# Substitutions in a nanobody against a PARP-type domain-containing protein

The starting design is a 124-residue nanobody (VHH), modelled against a PARP-type domain-containing protein from Alphaproteobacteria.

Target sequence: MTEKRLWIALVTFERRDEKQHMLPEWAHGACGWMVAVAQDEEAARGLLVRDVESQGFRVLAIEDEREVFGDDEIEEVDDHLAMNFRVIEPRKQTVWGTIHGYMGEGEA

Starting nanobody: QVQLQESGGGLVQPGGSLRLSCAASGRTLSYYAMGWFRQAPGKGREFVASIKWRSGSTDYTDSVKGRFTISRDNAKNTMYLQMNNLKPEDTATYYCARAFIPRYLRRAGNYEHWGQGTQVTVSS

Modelled complex:
């Protein structure tokens, strides 16, 4: 089997439906680093968008997307992401790192 | 774990310059951004400038554009604020902060780690 390529990206997303409760009620949206296991960059981006949207969110941005070649490069952006990647199930193609919630502009 | 320490504040005459530094110690895990905020006596905390750590993209509040420059030195894990043409209304305690998000960086509540502050006073 050809080895799958690894991609990381910083994904920013917000609630699509008001009834979604995966984020704390105070959070307008969130961001975090993710890994995608894919043959190319376009496929990696599609996997990330699909995963995030399947959770009831809207993707606002995917930034700093790049191919990586090992755990050390993943760990550089997020230790938690690297830990989650090391235990990824064989068929899983995306991994979430630490998710940082944020408040929108003008909220107090 | 992570501590932020500001330095470089002081007393200057109007039109003068100061350079603030914010050194981060402890783990150097990638954070998405750092910023400067300021608080004058009797006023709320005000956004001054931010910088996205990996890209170097910057943002400034309108009142400091063209006079202040935010920068960073990744090797030293240090952020700077060069303040030129200082005015009495720039008088405040300046705080540095770190955020793990790349958006809404003007909002203080989106920063998770804060320094202790350094005083900048602009007067005759």
């Amino acid at each position: 089997m050809t080895e799958k390529r690894l991609w990381i990206a910083l994904v920013t997303f917000e609630r699509r439906d008001e009834k979604q409760h995966m984020l704390p009620e105070w959070a307008h949206g969130a961001c975090g680093w993710m890994v995608a296991v894919a043959q190319d960059e376009e496929a990696a981006r599609g996997l990330l968008v699909r995963d995030v949207e399947s959770q009831g969110f809207r993707v606002l941005a995917i930034e700093d997307e790049r191919e990586v070649f090992g755990d050390d490069e993943i760990e550089e952006v997020d230790d938690h992401l690297a830990m989650n990647f090391r235990v990824i199930e064989p068929r899983k193609q995306t991994v979430w790192g630490t998710i940082h919630g944020y408040m929108g502009e003008g909220e107090a | 774990q992570v501590q932020l320490q500001e330095s470089g504040g002081g007393l200057v005459q109007p039109g003068g310059s100061l350079r603030l530094s914010c050194a981060a110690s402890g783990r150097t895990l990638s954070y998405y951004a750092m910023g400067w905020f300021r608080q004058a006596p009797g006023k709320g905390r005000e956004f001054v400038a931010s910088i996205k750590w990996r890209s170097g993209s910057t943002d400034y509040t309108d009142s400091v554009k063209g006079r202040f420059t935010i920068s960073r030195d990744n090797a030293k894990n240090t952020m700077y604020l060069q303040m030129n043409n200082l005015k009495p209304e720039d008088t405040a305690t300046y705080y540095c902060a770190r955020a793990f998000i790349p958006r809404y960086l003007r909002r203080a509540g989106n920063y998770e780690h804060w320094g202790q502050g350094t005083q900048v006073t602009v007067s005759s």

CDR3 supplies most of the interface. Its F100, I101 and P102 lie on a strand surface formed by target C31, H100 and Y102, while Y104, R107 and N110 follow the target chain from Y102 to E107. In CDR1, Y32 rests on target L10 and R27 forms a salt bridge with target D79. In CDR2, R54 pairs with target D64, close to the like charge of target R66.

Numbering is sequential along each chain, and residues are the binder's unless marked as the target's. Nothing here is assayed: structures and effects on binding are all model predictions.

## Step 1: Y32->V/R103->T

Y32->V/R103->T ranks higher than the start and becomes the parent sequence. V32 keeps the contact with target L10. In CDR3, R103 only grazes the target, whereas T103 settles against target Y102. R54 loses its salt bridge. The smaller side chains may fit better, but their contributions cannot be separated.

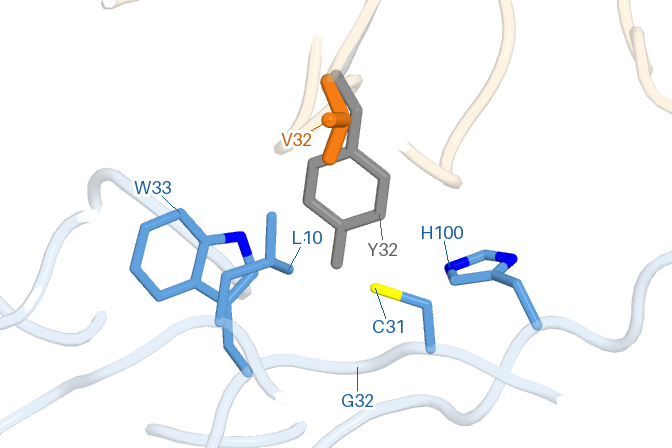
Y32->V beside target L10 and W33, with the old side chain gray, the new one orange and target residues blue. Dashes in these pictures mark polar contacts in a single prediction; the text follows the consensus of the predictions, so the two can differ.

## Step 2: R54->F/N110->T

R54->F/N110->T is predicted to weaken binding. F54 trades target D64 for W33 and V77. T110 loses asparagine's packing on target Y102 and M103 and its hydrogen bond to the latter's backbone. Y104 and R107 also shed contacts, suggesting a looser CDR3.

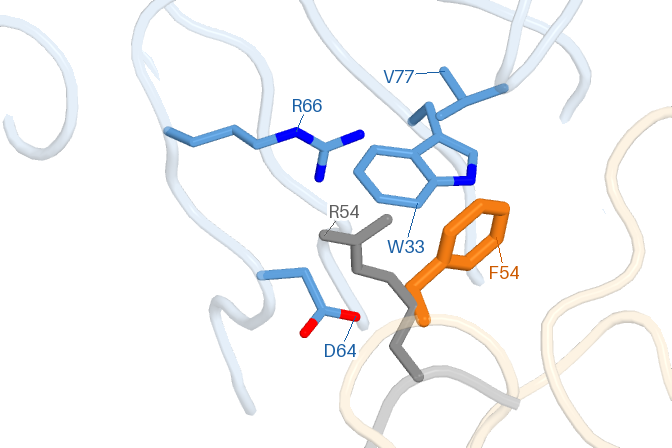
R54->F among target W33, D64, R66 and V77.

## Step 3: I101->L/N110->L

I101->L/N110->L scores far below the parent sequence. The model cannot place this variant reliably. Leucine changes the shape presented to target C31, H100 and Y102 at 101, and lacks a hydrogen-bonding side chain at 110. Either could matter.

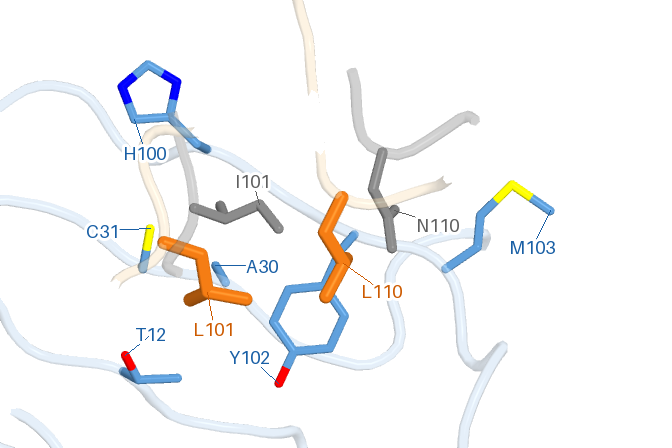
I101->L/N110->L near target C31, H100, Y102 and M103.

## Step 4: G109->E/N110->A

With G109->E/N110->A, predicted binding is much weaker, and the pose is uncertain. G109 only brushes target M103, but glutamate may constrain the loop, while alanine removes the amide of N110.

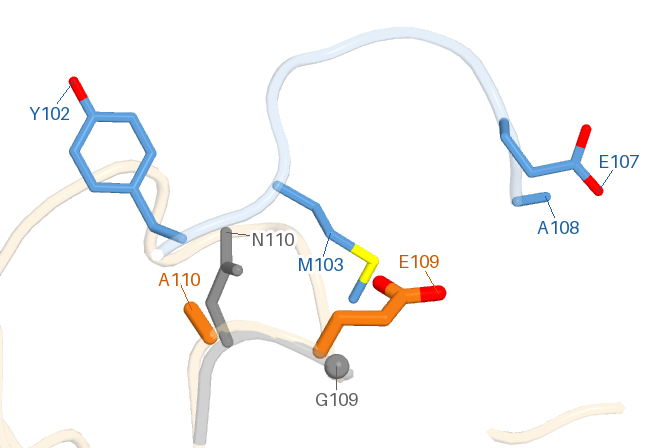
G109->E/N110->A laid onto the parent's pose, near target Y102 and M103.

## Step 5: I101->K/Y104->I

I101->K/Y104->I ranks far lower, with no dependable placement. Lysine brings charge to a largely nonpolar contact, and isoleucine replaces a ring lying against target H28, Y102, G104 and E105. This step alone cannot apportion the loss.

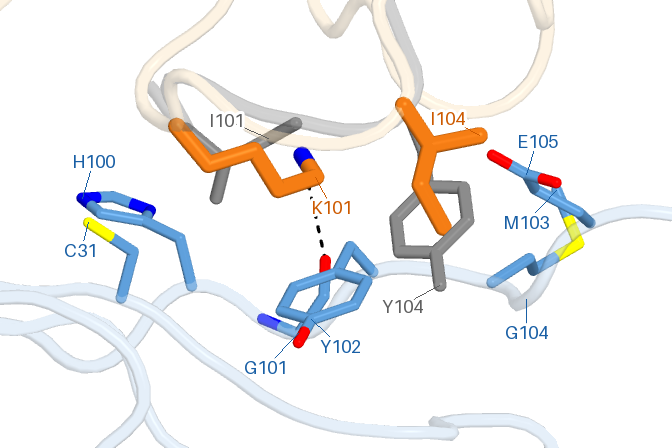
I101->K/Y104->I beside target C31, H100, Y102 and E105.

## Step 6: Y104->P

The Y104->P variant is far less likely to bind, by the model, and its position is unresolved. Proline removes the aromatic ring and restricts the backbone, so both packing and CDR3 shape may suffer.

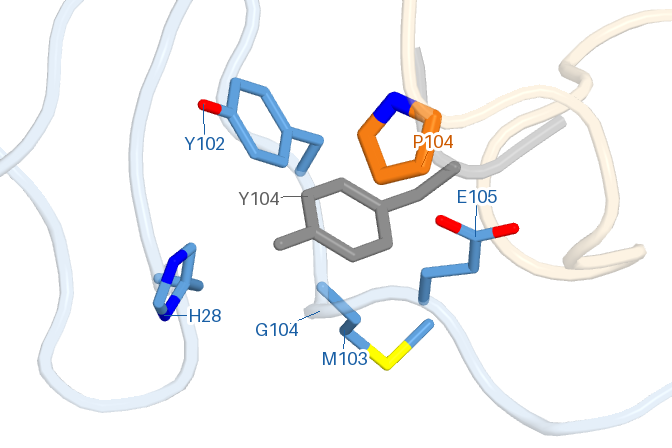
Y104->P near target H28, Y102, G104 and E105.

## Step 7: R54->G

R54->G leaves predicted binding about the same and is not kept. Glycine gives up most of the contact with target D64 but removes a positive charge near target R66. These effects may cancel, or both may be small.

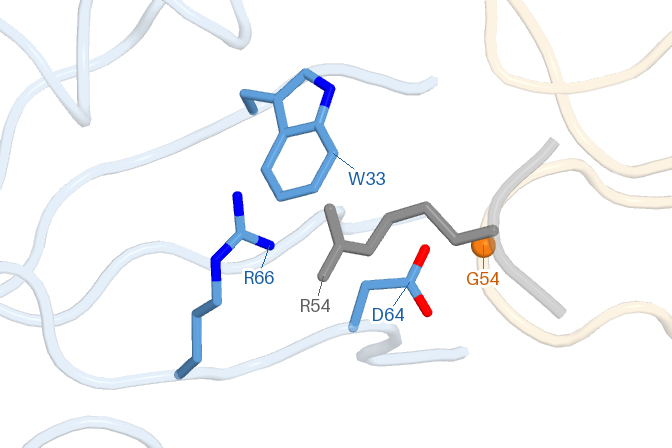
R54->G beside target W33, D64 and R66.

## Step 8: Y104->N

Y104->N is predicted to weaken binding sharply. No trustworthy pose emerges. A short, polar side chain probably cannot cover the target surface that tyrosine occupies.

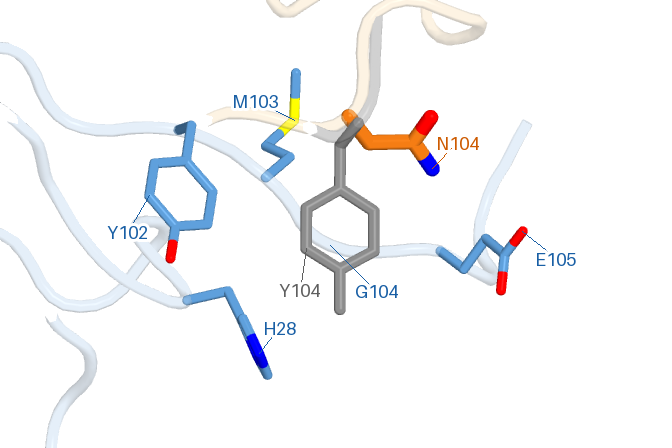
Y104->N laid onto the parent's pose, near target H28, Y102 and E105.

## Step 9: R107->H/N110->F

R107->H/N110->F scores far below the parent sequence, leaving the binding mode unclear. In the parent, both residues hydrogen-bond to the backbone, R107 at target G104 and E107, and N110 at target M103. The replacement rings may be unable to reproduce that arrangement.

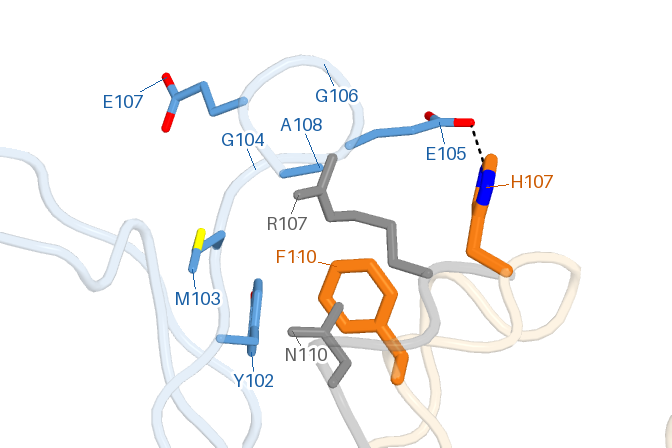
R107->H/N110->F along target Y102 through A108.

## Step 10: T103->M

T103->M ranks lower. Methionine lies against target T12 instead of Y102, while P102 loses target L10 and Y104 loses target H28. R54 regains its salt bridge, but the longer side chain appears to unsettle CDR3.

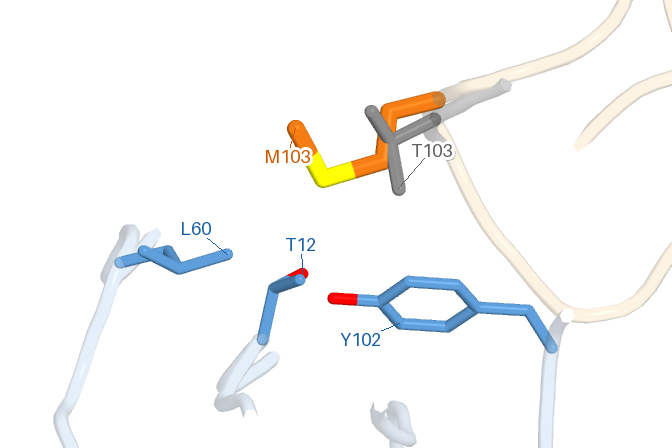
T103->M among target T12, L60 and Y102.

## Step 11: R54->E/F100->N

R54->E/F100->N scores about level with the parent sequence, which stays. E54 still touches target D64, and N100 still meets target H100. Unless the effects offset each other, neither the positive charge nor the ring seems essential.

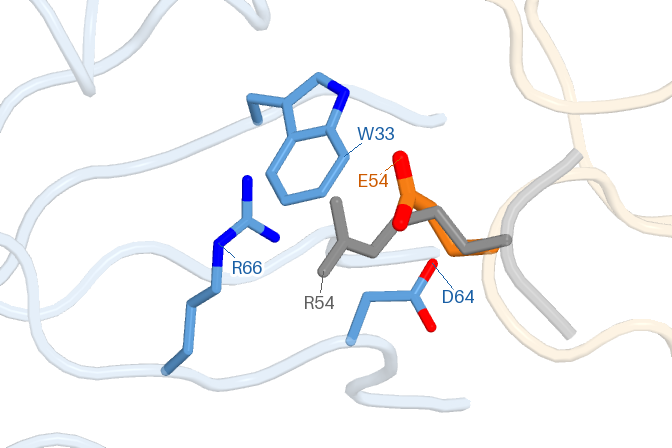
R54->E near target W33, D64 and R66.

## Step 12: I101->V

I101->V is predicted to strengthen binding and is carried forward. Valine touches the same target residues, C31, H100 and Y102, so the contacts do not explain the gain. A smaller, still β-branched side chain may sit more comfortably.

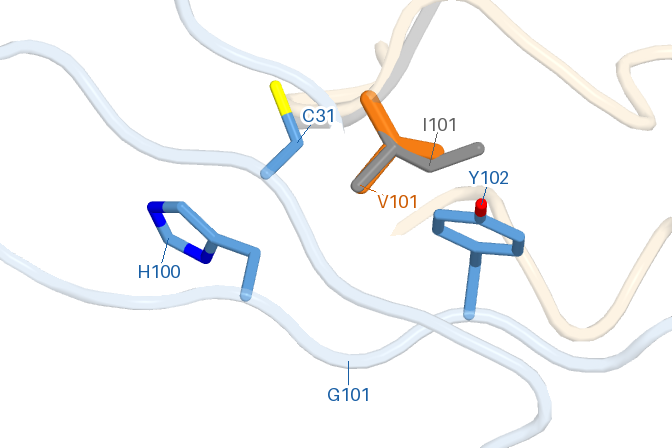
I101->V against target C31, H100 and Y102.

## Step 13: Y104->I

Y104->I alone ranks about the same and is not adopted. Isoleucine loses the hydrogen bond and packing with target H28 but keeps target Y102, G104 and E105. In CDR1, contact with target E76 shifts from S30 to L29. Hydrophobic bulk seems sufficient at 104, which points to lysine as the likelier problem in step 5, although the parent differs.

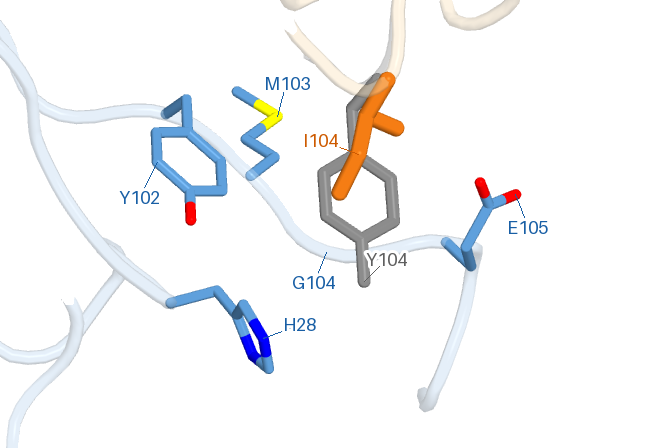
Y104->I beside target H28, Y102, G104 and E105.

## Step 14: L29->S/R107->V

L29->S/R107->V scores above the parent sequence and replaces it. Where L29 has no stable contact, S29 hydrogen-bonds to the backbone of target E76 in a helix, taking over from S30. V107 gives up arginine's backbone hydrogen bonds and rests on target E105. Those bonds therefore look dispensable, though either substitution could supply the gain.

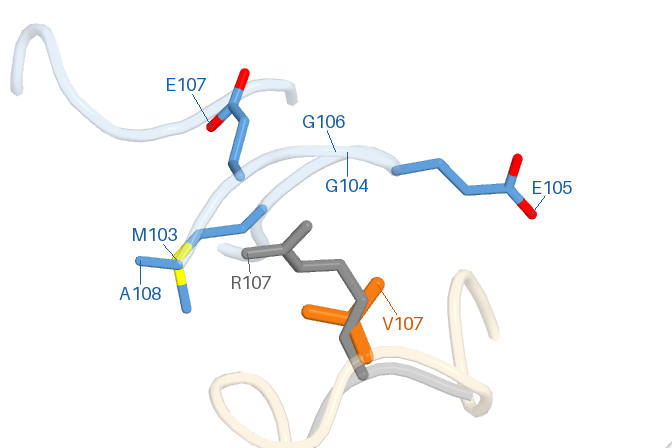
R107->V along target M103 through A108.

## Step 15: S30->I/R106->G

Predicted binding is stronger with S30->I/R106->G, and both enter the parent sequence. Position 30 only skims target E76 and V77 before and after, and 106 has no lasting contact in either form. The contacts leave this gain unexplained.

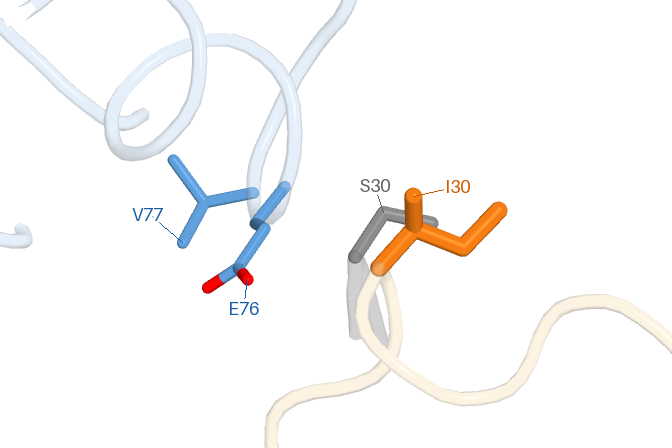
S30->I near target E76 and V77.

## Step 16: S29->R/K52->N

S29->R/K52->N makes the nanobody less likely to bind, by the model. R29 exchanges the backbone hydrogen bond for a salt bridge with target E76, but approaches the positive target R66. In CDR2, the salt bridge from K52 to target E63 becomes a hydrogen bond from N52. Gains elsewhere, including R54 pairing with target D64, apparently do not compensate.

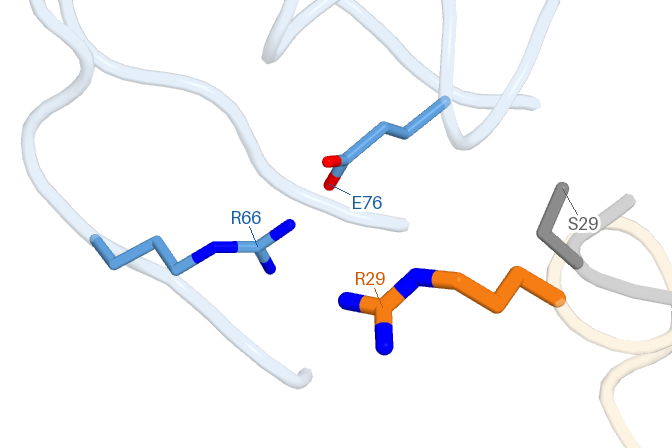
S29->R beside target R66 and E76.

## Step 17: F100->L/N110->Y

F100->L/N110->Y ranks far lower, and the model settles on no convincing complex. Since position 100 accepts asparagine in step 11, suspicion falls on replacing N110 and its bond to target M103, though that change is not isolated.

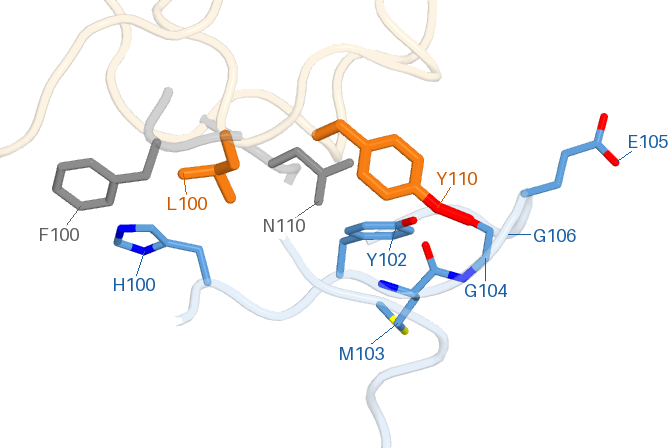
F100->L/N110->Y near target H100, Y102 and M103.

## Step 18: T103->R/V107->I

T103->R/V107->I is predicted to weaken binding. R103 keeps target Y102 and adds target T12 and L60, while I107 sits more firmly than valine on target M103 and G104. Added contact does not explain a loss, but the result echoes step 10 in suggesting that long side chains fit poorly at 103.

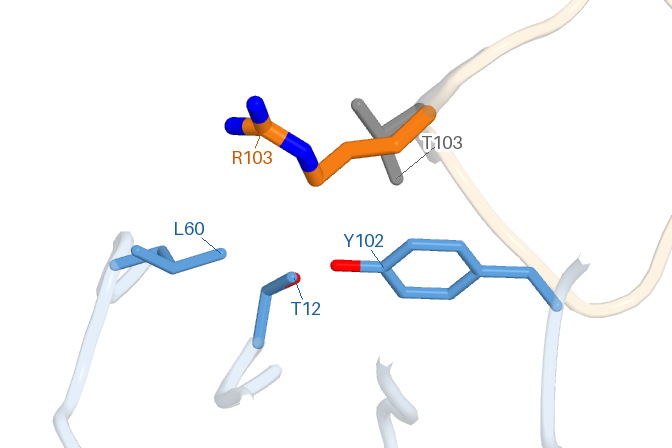
T103->R among target T12, L60 and Y102.

## Step 19: K52->E/Y104->H

K52->E/Y104->H scores below the parent sequence. E52 puts a like charge beside target E63 in place of a salt bridge. H104 keeps target Y102 and G104 but loses target H28 and E105. Repulsion and reduced packing may both contribute.

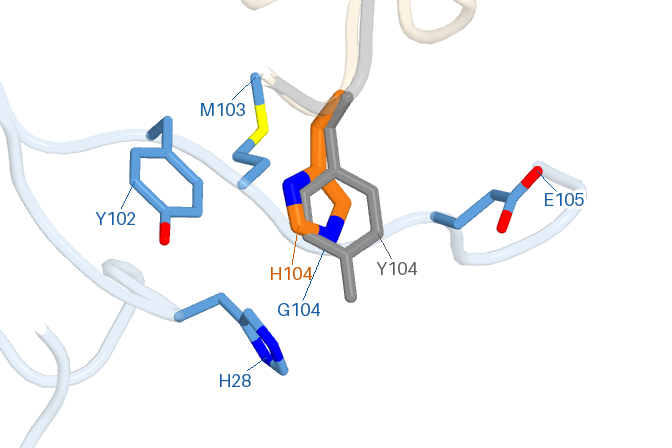
Y104->H near target H28, Y102, G104 and E105.

## The final design

The best design comes from step 15 and carries L29->S/S30->I/Y32->V/I101->V/R103->T/R106->G/R107->V. It ranks far above the start, and its interface is confidently predicted.

Final sequence: QVQLQESGGGLVQPGGSLRLSCAASGRTSIYVAMGWFRQAPGKGREFVASIKWRSGSTDYTDSVKGRFTISRDNAKNTMYLQMNNLKPEDTATYYCARAFVPTYLGVAGNYEHWGQGTQVTVSS

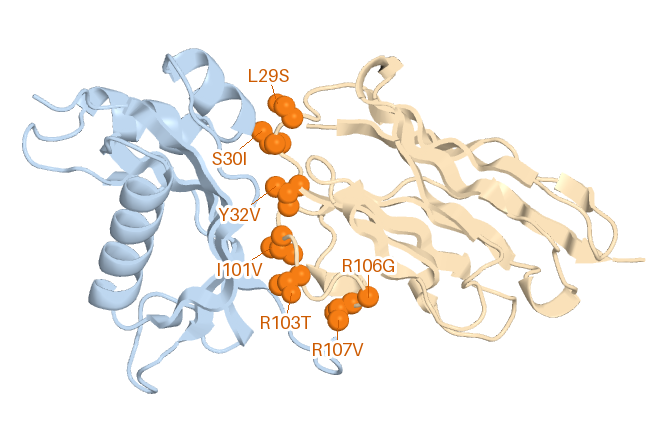
The final complex, with the target pale blue, the binder pale orange and side chains that differ from the start as orange spheres.

## What this target wants from a binder

The predictions favor a CDR3 fitted closely around target C31 and H100 through E105. Compact side chains suit its center: valine at 101 and threonine at 103, flanking the unvaried P102. Position 104 appears to need hydrophobic bulk, with tyrosine and isoleucine about equal. N110, bonded to the backbone of target M103, is best kept: every variant replacing it ranks lower, usually far lower, although each also carries another substitution.

Around this core, the favored design places V32 on target L10 and W33, and S29 at the backbone of target E76. Positive R27 and K52 face target D79 and E63, respectively. These contributions are not tested individually. Positions 54, 100 and 107 look more permissive.

The predictions argue against proline or asparagine at 104 and long side chains at 103. Less directly, they disfavor lysine at 101 and losing the positive charge at 52.